# A nanobody against a Flavobacteriales DUF2490 protein

An isoleucine on a loop is the landmark of this site on the target, a DUF2490 domain-containing protein from unclassified Flavobacteriales. The starting binder, a 122-residue nanobody, gathers side chains from all three CDRs around it. None of these binders has been made or assayed, so structures and outcomes alike are predictions.

Target sequence: MKVNRNLLFILILLPFFCNSQVVSDAKLRAGATINKKLGDFEISLSPELRFDENISHLNKFYIEIGGKYKIIKGLSAKLNYRFDRNNDYETQNYDLNHRIDIGVSYKYKIQKFQIGVRTKIQSKTEQSRQSNPTFSRNKFSVRYKLNSSISPYTAYEFYYQFNDRQIINRNRFYLGIKLKVNSNSSIKGYYLYENKFNVINPKHNHIWAINYSIDI

Starting nanobody: QVQLQESGGGLVQAGGSLRLSCAASGTISSSYDTGWYRQAPGKERELVASIDQNGQKEYADSVKGRFTISRDNAKNTVYLQMNSLKPEDTAVYYCAVLVPSKEFIFQAHFYWGQGTQVTVSS

Computed backbone of the complex, before any changes:
């Protein structure tokens, strides 16, 4: 029996309709990624700026270093380390944080579609906090190759928190476009709806992002 | 099953201070989100301050710099220190705890105290 395409889209859209008592915030992310392939390994360097308060305030900036290993066609593992400075509204200073994540992804092409699944475990060290929040982040994506240069995509991601909570408490819906600029570079622009739920202060966020990626 | 009992409310002059306490009859661990909400007459209940499982604190804009939330896990107690009180802080203050359901990973339950009245006179 074939999976109903309309039902799949409905399931992806469900998180947008769940909540009437949340605080909204609009945010912008602007970043770049530099990649270098070394055989079956790929090393990356990714700086990013993040703005909040309706794009009026720099909330976070970071540098992320990553390593990706191609296990087999379509299947890869990735390890990332992130060094970030994050605004602390209580002290009005930027806190220093470290993040490590490790994950696996699988991509499968069928005609003009690329279906992707990615799961990763993420932990962040915060000097001013009692514990290191640890999440499983599980993402399902579909990309459509409209032509050789333009690929719209959508994705859904949910977070499972491990620390004594053991609950799903965040999801994200992505809608974006990947534009190939030349053989070595691309630009990705997307909108991200983030819903934080099963938390004492529920929120949803509207995040706009642009990322420039280059292979060297 | 968590039952919450607030204390420390009362009448105070503007500019004064109060400290609210919330004692739990069950276990309030560092793994639970806890917080204080308030509700003034004719208004919706609003978050005042919260502290999550990681110790991260959040405050309503109207109380930033004046209120401080803290948690004593050994005593199963959450505190709200309220300084520089204003008449607009007059409300019933509720302690809240969010407890994840062990049966359903998509569900958590709010538990509320009975509330304690804070009145700030001019």
């Amino acid at each position: 029996m074939k999976v109903n395409r309309n039902l799949l889209f409905i399931l992806i859209l469900l998180p947008f309709f769940c909540n009437s008592q949340v605080v909204s915030d609009a945010k912008l992310r602007a970043g770049a990624t530099i990649n270098k392939k070394l055989g079956d390994f790929e090393i990356s360097l990714s700086p990013e700026l993040r703005f909040d308060e309706n794009i009026s305030h720099l909330n976070k900036f970071y540098i992320e270093i990553g390593g990706k290993y191609k296990i087999i066609k379509g299947l890869s593992a990735k390890l990332n380390y992130r060094f970030d400075r994050n605004n602390d509204y209580e002290t009005q200073n930027y806190d220093l944080n470290h993040r490590i994540d490790i994950g696996v992804s699988y991509k499968y092409k069928i005609q003009k579609f690329q279906i992707g699944v990615r799961t990763k475990i993420q932990s962040k060290t915060e000097q001013s906090r009692q514990s290191n929040p640890t999440f499983s982040r599980n993402k399902f994506s579909v990309r459509y190759k409209l032509n050789s240069s333009i690929s719209p995509y959508t994705a859904y991601e949910f977070y499972y928190q491990f620390n004594d909570r053991q609950i799903i408490n965040r999801n994200r819906f992505y809608l974006g476009i990947k534009l190939k600029v030349n053989s070595n570079s691309s630009i990705k622009g997307y909108y991200l709806y983030e819903n934080k739920f099963n938390v004492i202060n529920p929120k949803h966020n509207h995040i706009w992002a642009i990322n420039y990626s280059i292979d060297i | 099953q968590v039952q919450l009992q607030e204390s420390g409310g009362g009448l105070v002059q503007a500019g004064g201070s109060l400290r609210l306490s919330c004692a739990a009859s069950g276990t309030i661990s560092s793994s639970y989100d806890t917080g204080w909400y308030r509700q003034a007459p004719g208004k919706e209940r609003e978050l005042v301050a919260s502290i999550d499982q990681n110790g991260q604190k959040e405050y309503a804009d109207s109380v930033k710099g004046r209120f401080t939330i803290s948690r004593d896990n050994a005593k199963n107690t959450v505190y709200l220190q309220m300084n520089s009180l204003k008449p607009e802080d007059t409300a019933v203050y509720y302690c809240a705890v969010l407890v994840p359901s062990k049966e359903f990973i998509f569900q958590a339950h709010f538990y509320w105290g009975q509330g304690t009245q804070v009145t700030v006179s001019s």

Numbering runs sequentially along each chain, without an antibody scheme. The isoleucine is target Ile200, against which binder Asp33, Ser50, Leu98 and Phe110 pack, while framework Tyr37 hydrogen-bonds to its backbone. Asp33 also forms a salt bridge with target Arg165, and Ile105 and Phe106 of CDR3 lie against target Ile168 on a strand. Each mutant is compared with the reference, the best design up to that point.

## D52Y

The D52Y mutant is predicted to leave the nanobody better able to bind, and it becomes the reference. Asp52 in CDR2 has no steady partner, whereas the tyrosine reaches target Ile200. Covering that hydrophobic side chain with a ring plausibly outweighs the contacts lost nearby, those of binder Gln53 with target Arg165 and of binder Asn54 with target Ser131 and Pro133.

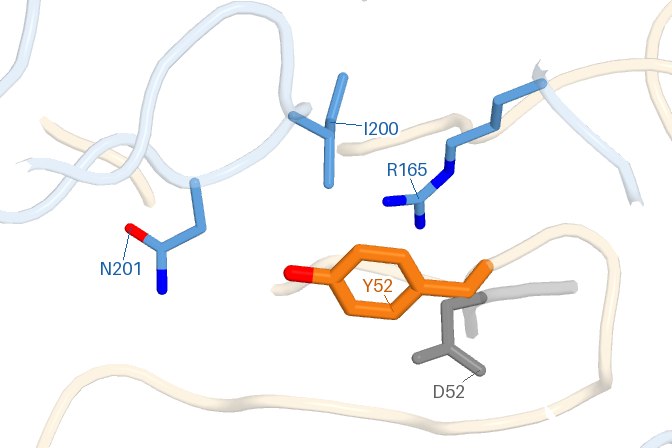
D52Y, with the old side chain gray, the new one orange, and target Arg165, Ile200 and Asn201 blue. The close-ups each come from a single predicted structure, whose polar contacts are dashed; the text follows the consensus of the predictions, so the two can differ.

## P100Y

The P100Y mutant roughly keeps its predicted affinity, so the reference stands. Pro100 in CDR3 rests on target Arg165; the tyrosine adds a hydrogen bond to it and packs against target Ile167. Binder Glu58, however, loses its hydrogen bond to target Asn201 and its salt bridge with Lys203, which may cancel the gain.

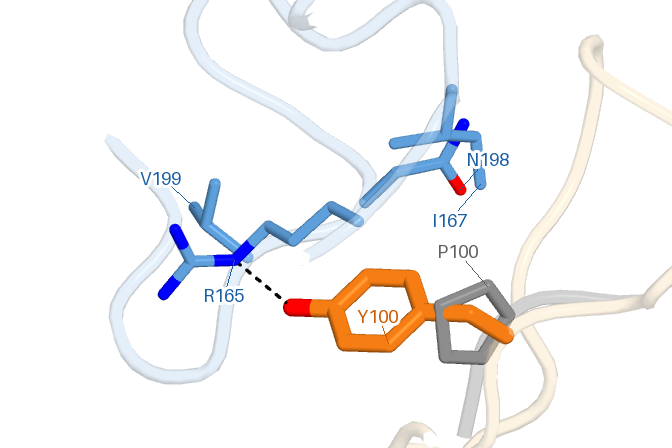
P100Y beside target Arg165, Ile167, Asn198 and Val199.

## D33L, Y52F and F110L

The mutant combining D33L, Y52F and F110L is modelled as a far weaker binder than the reference and is dropped. It cannot be placed reliably on the target, so only the old contacts are informative. All three original residues touch target Ile200, and leucine cannot replace Asp33's salt bridge to target Arg165. The individual costs cannot be separated.

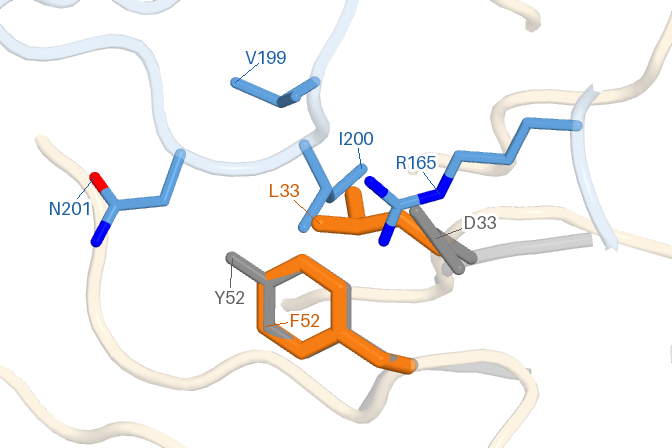
Y52F and D33L laid onto the reference pose, near target Arg165 and Ile200.

## Q56Y and L98V

The takeaway for Q56Y with L98V is that predicted binding improves, and both are carried forward. In CDR2, Tyr56 gives up the glutamine's hydrogen bond to target Arg129 but lies across both Ser128 and Arg129, a helical patch that may suit a flat ring. In CDR3, the shorter Val98 lets go of target Asn198 while keeping Val199 and Ile200. Either mutation could be responsible.

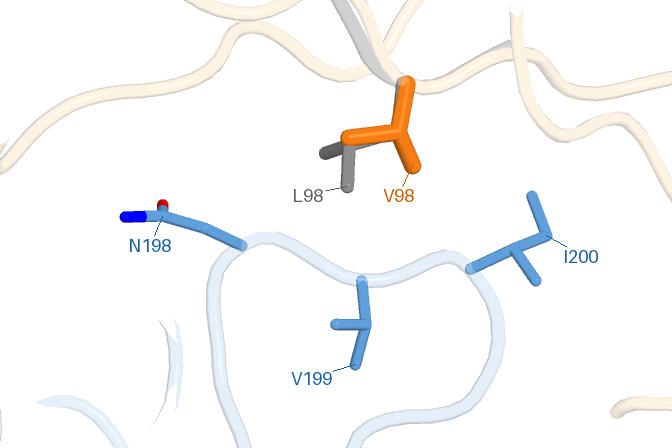
L98V beside target Asn198, Val199 and Ile200.

## N54S and F106S

Together, N54S and F106S sharply decrease the computed affinity, leaving no trustworthy pose, and neither is kept. In the reference, binder Asn54 and Phe106 make backbone hydrogen bonds to target Gln130 and Asn198, respectively. Serine could in principle make those too, so the loss of the phenyl ring against target Ile168 is a likely, though unproven, cause.

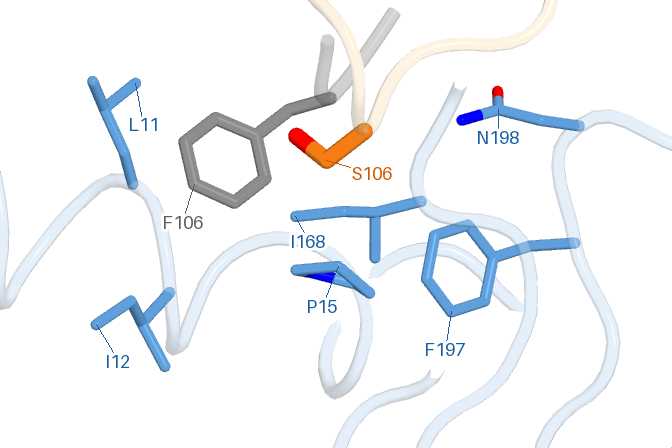
F106S laid onto the reference pose, near target Ile168, Phe197 and Asn198.

## P100Y on the Tyr56, Val98 background

Here P100Y is expected to leave the nanobody about as able to bind as before, and the proline stays. The tyrosine keeps the proline's contact with target Ile167 and adds packing and a hydrogen bond to Arg165. Elsewhere the changes seem to balance: binder Ser31 and Lys102 pick up target Asp164 and Gln166, while binder Asn54 and Val98 release target Gln130 and Val199.

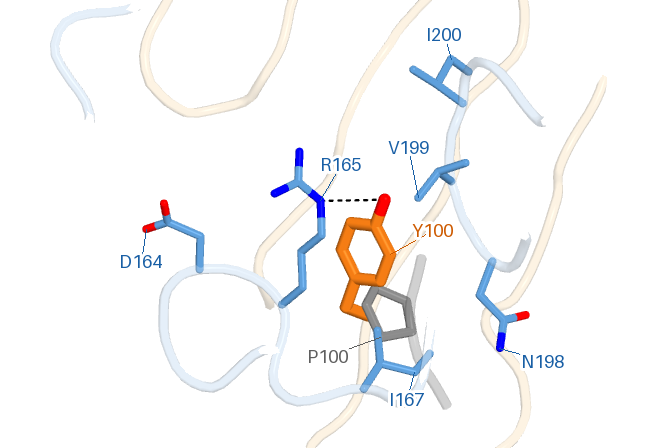
P100Y among target Asp164, Arg165, Ile167 and Asn198.

## D33E

The D33E mutant holds about the same modelled affinity and is not adopted. The longer CDR1 acid preserves the salt bridge to target Arg165 and the packing on Ile200, and also reaches Val199 and the Ile200 backbone. Binder Tyr56 slips off target Ser128. That loss, or the cost of ordering a more flexible side chain, may absorb the benefit.

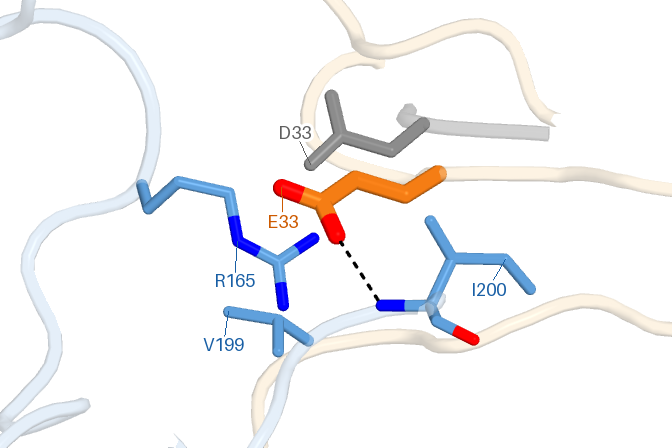
D33E beside target Arg165, Val199 and Ile200.

## F106H and F110Y

With F106H and F110Y, the nanobody is predicted to be a weaker binder than the reference, so both CDR3 phenylalanines stay. His106 retains the backbone bond to target Asn198 but no longer covers Ile168. Tyr110 leaves target Ile200 and Pro202 to pack against Val199 and bond to its backbone. Both rings become more polar and abandon hydrophobic partners, probably a poor exchange.

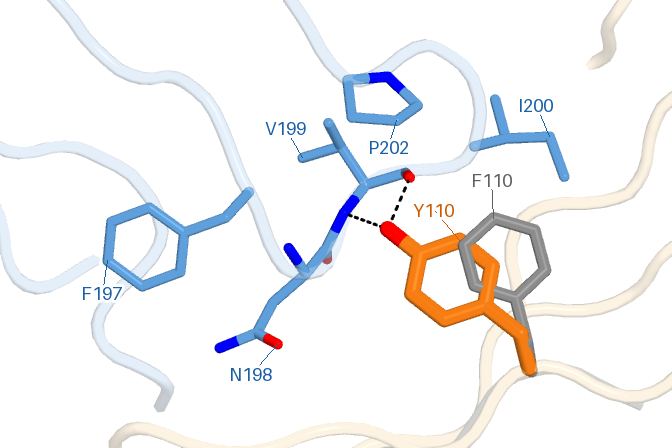
F110Y beside target Val199, Ile200 and Pro202.

## G35W

For G35W, computed binding deteriorates severely, and the glycine is retained. Gly35 in CDR1 only grazes target Ile200, and the mutant finds no convincing pose. There is presumably no room for an indole so close to the binder residues that cradle the isoleucine.

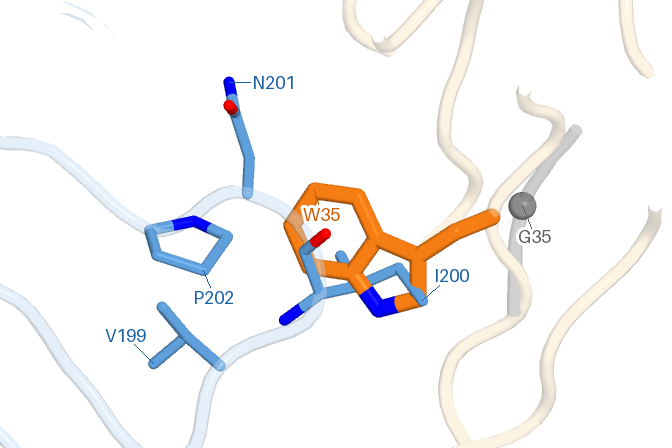
G35W laid onto the reference pose, near target Val199 through Pro202.

## Y52S, N54R and V97I

The combination of Y52S, N54R and V97I decreases predicted affinity and is discarded. Ser52 loses the tyrosine's hold on target Ile200, while Arg54 trades a backbone bond with target Gln130 for a salt bridge with Asp164. Binder residue 97 hardly meets Ile200 in either form, and Tyr56 exchanges packing on target Ser128 for a hydrogen bond to Arg129. Given the D52Y result, the missing ring is the main suspect.

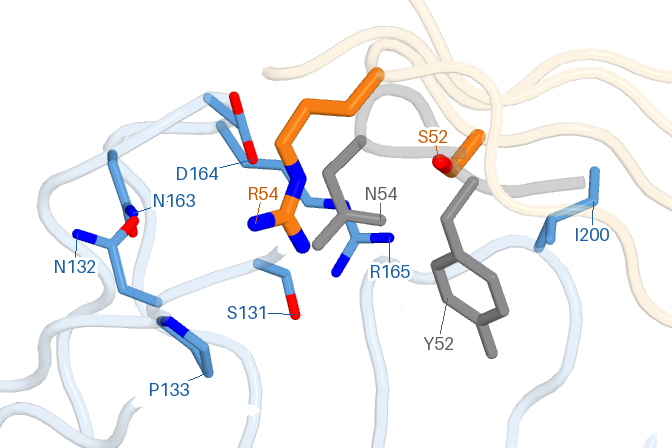
N54R and Y52S with target Asp164, Arg165 and Ile200.

## Q53I and Y56L

The Q53I and Y56L mutant is essentially no different from the reference in modelled binding, and is set aside. Ile53 touches target Asp164 as the glutamine does. Leu56 loses target Ser128 and merely brushes Arg129, and binder Asn54 loses its bond to target Gln130. The contacts do not explain why this costs so little.

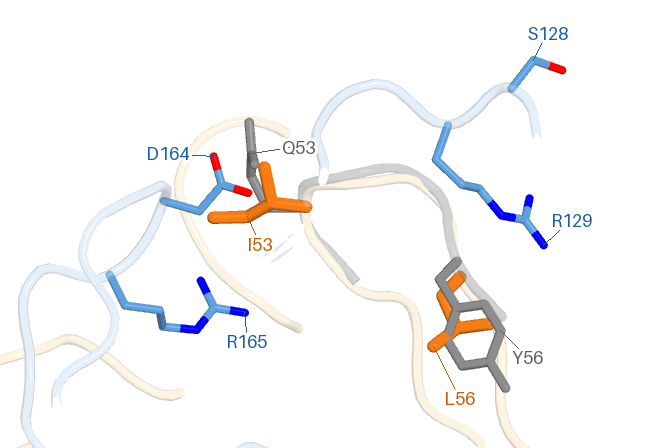
Q53I and Y56L with target Ser128, Arg129, Asp164 and Arg165.

## S50Q and I105V

The mutant carrying S50Q and I105V loses predicted affinity and is not kept. Val105 preserves its packing and backbone pairing with target Ile168 but, a carbon smaller, misses Tyr160. Gln50 still touches target Ile200, yet its surroundings rearrange: binder Tyr52 leaves Ile200 for target Arg129, framework Leu47 gains contact with Ile200, and binder Asn54 and Glu58 lose hydrogen bonds. Crowding in CDR2 and thinner packing in CDR3 could both contribute.

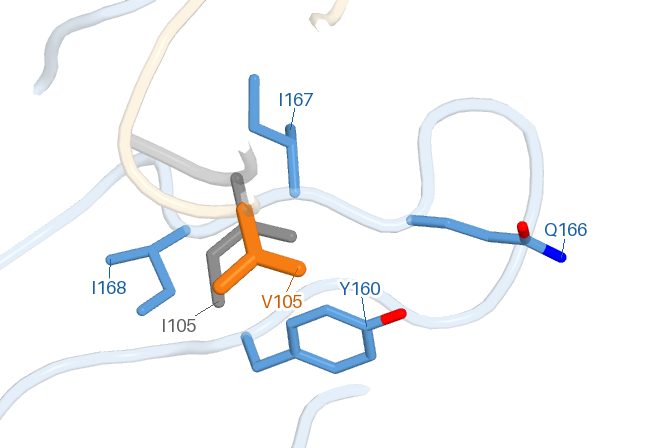
I105V beside target Tyr160, Gln166, Ile167 and Ile168.

## G35K, I105L and F106L

Combining G35K, I105L and F106L gives a far weaker predicted binder, with no dependable pose, and the reference stands. Lysine puts bulk and charge where tryptophan was already disfavored. The leucines remain hydrophobic but reshape the surface that meets target Tyr160 and Ile168. Either region could account for the drop.

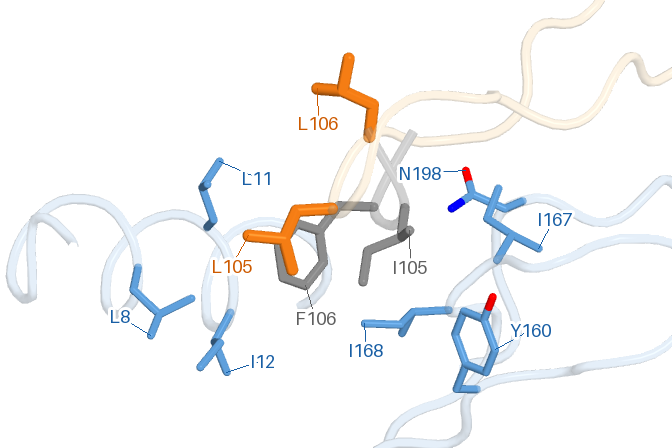
I105L and F106L laid onto the reference pose, near target Tyr160, Ile168 and Asn198.

## D33E, Q53L and P100Y

The upshot of D33E, Q53L and P100Y is that modelled binding improves, making this the new reference. Glu33 keeps the salt bridge to target Arg165 and adds a bond to the Ile200 backbone. Leu53 extends the contact at target Asp164 to Arg165. Tyr100 keeps target Ile167 and both packs against and hydrogen-bonds to Arg165 and Asn198.

Elsewhere, binder Glu58 switches from target Asn201 to a salt bridge with Arg129, binder Lys102 meets target Gln166, and binder Asn54 and Val98 release target Gln130 and Val199. D33E and P100Y are each neutral alone on the same background, so the gain may come from Leu53 or from the three enclosing Arg165 together.

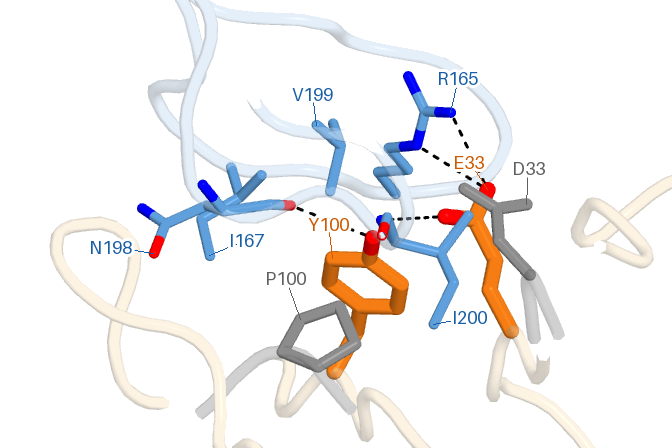
P100Y and D33E with target Arg165, Ile167, Asn198 and Ile200.

## E58D and Q107H

The E58D and Q107H pair does not appreciably alter computed affinity and is left behind. The shorter Asp58 in CDR2 loses the salt bridge to target Arg129, suggesting that this bridge is worth little. Residue 107 in CDR3 only skims target Ile167 and Asn198 either way.

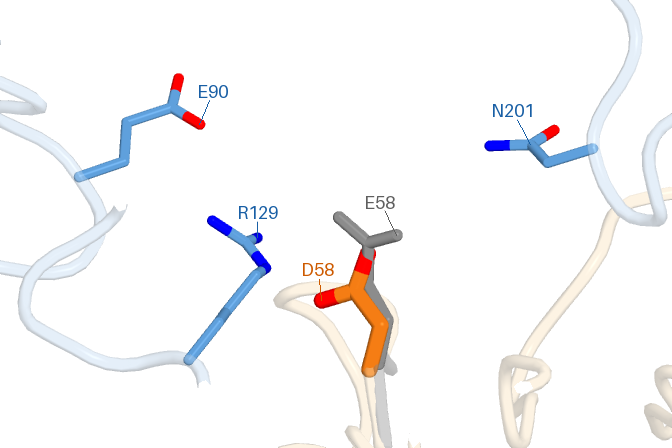
E58D with target Glu90, Arg129 and Asn201.

## Y56R and E58D

Y56R with E58D is predicted to leave the nanobody about equally able to bind, so the reference is unchanged. Arg56 loses target Ser128 and lies against the like-charged Arg129, while Asp58 gives up its salt bridge and sits near target Glu90. Both pairings look repulsive; solvent may screen them, but the contacts alone do not explain the tolerance.

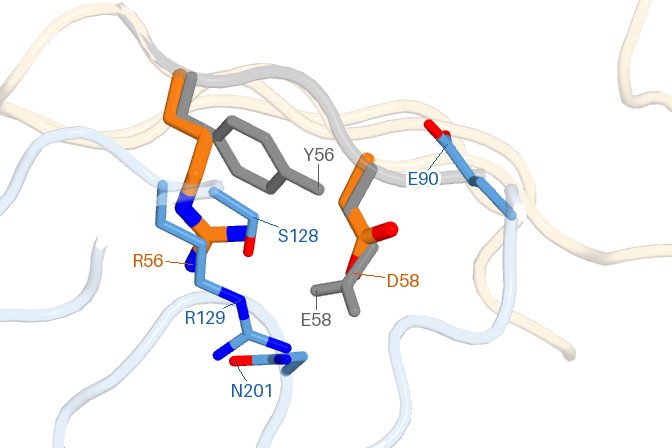
Y56R and E58D with target Glu90, Ser128 and Arg129.

## T34A, V99D and Q107H

The T34A, V99D and Q107H mutant about maintains its expected affinity and is not taken forward. Binder positions 34 and 107 barely reach the target before or after, and 99 has no steady partner, which probably explains the indifference. Binder Glu33 loses its hold on target Ile200 without evident cost.

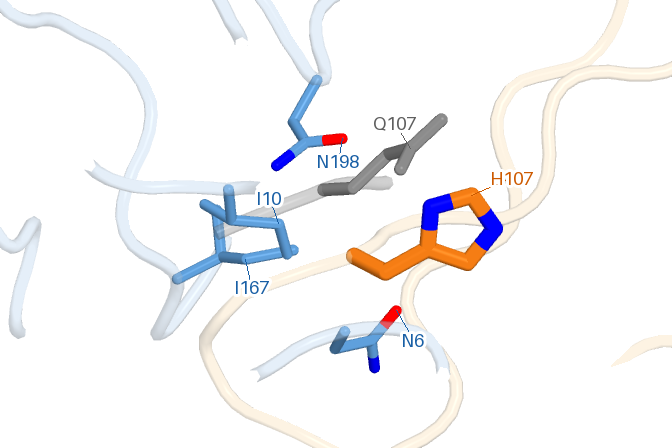
Q107H, with the old binder laid onto the new pose, near target Ile167 and Asn198.

## T34A

Alone, T34A is much the same as the reference in predicted binding, and the threonine stays. Either CDR1 side chain only brushes target Ile200. Binder Glu33 again loses its bond to the Ile200 backbone, suggesting that this bond is dispensable.

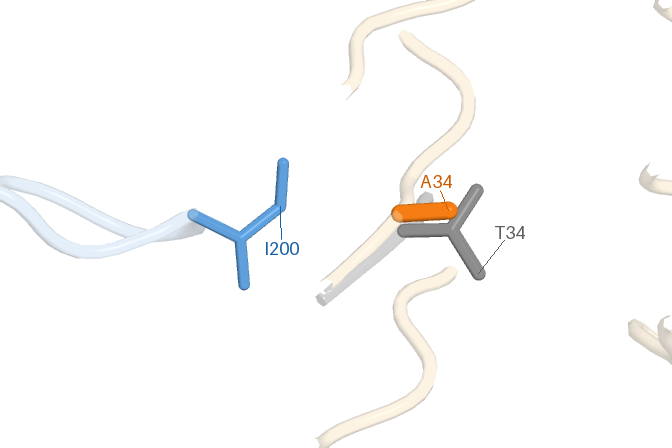
T34A beside target Ile200.

## The resulting design and what the target favors

The best design carries D33E, D52Y, Q53L, Q56Y, L98V and P100Y. It is predicted to bind far better than the start, with moderate confidence in the modelled interface.

Final nanobody: QVQLQESGGGLVQAGGSLRLSCAASGTISSSYETGWYRQAPGKERELVASIYLNGYKEYADSVKGRFTISRDNAKNTVYLQMNSLKPEDTAVYYCAVVVYSKEFIFQAHFYWGQGTQVTVSS

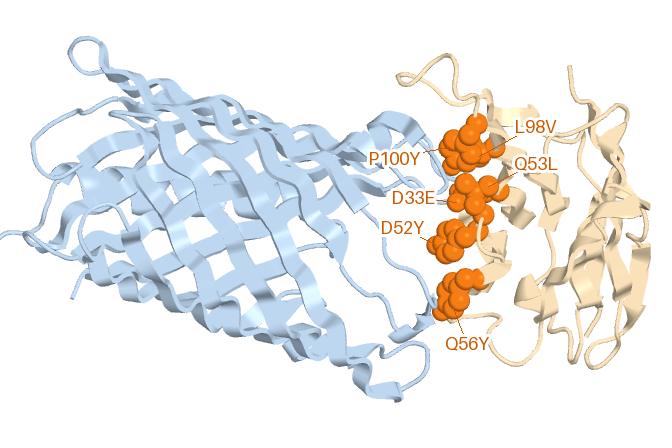
The final complex, with the target pale blue, the binder pale orange and the side chains that differ from the start as orange spheres.

The predictions favor a snug, largely hydrophobic cradle for target Ile200. Binder Tyr52 is its best-supported element, accompanied by Tyr37, a small Ser50 and an aliphatic residue at 98. Around target Arg165, they favor an acid at binder position 33, with Leu53 and Tyr100 as a set. At the target strand, Ile105 and Phe106 supply hydrophobic cover for Ile168 along with backbone hydrogen bonds. Every mutant altering either of them, or Phe110, fares worse, although always alongside other mutations.

The models argue against bulk at binder position 35, and against combinations that strip the ring from 52 or make 105, 106 or 110 smaller or more polar. Binder positions 34, 56, 58, 99 and 107 appear more forgiving, and an extra hydrogen bond or salt bridge does not by itself secure better predicted binding.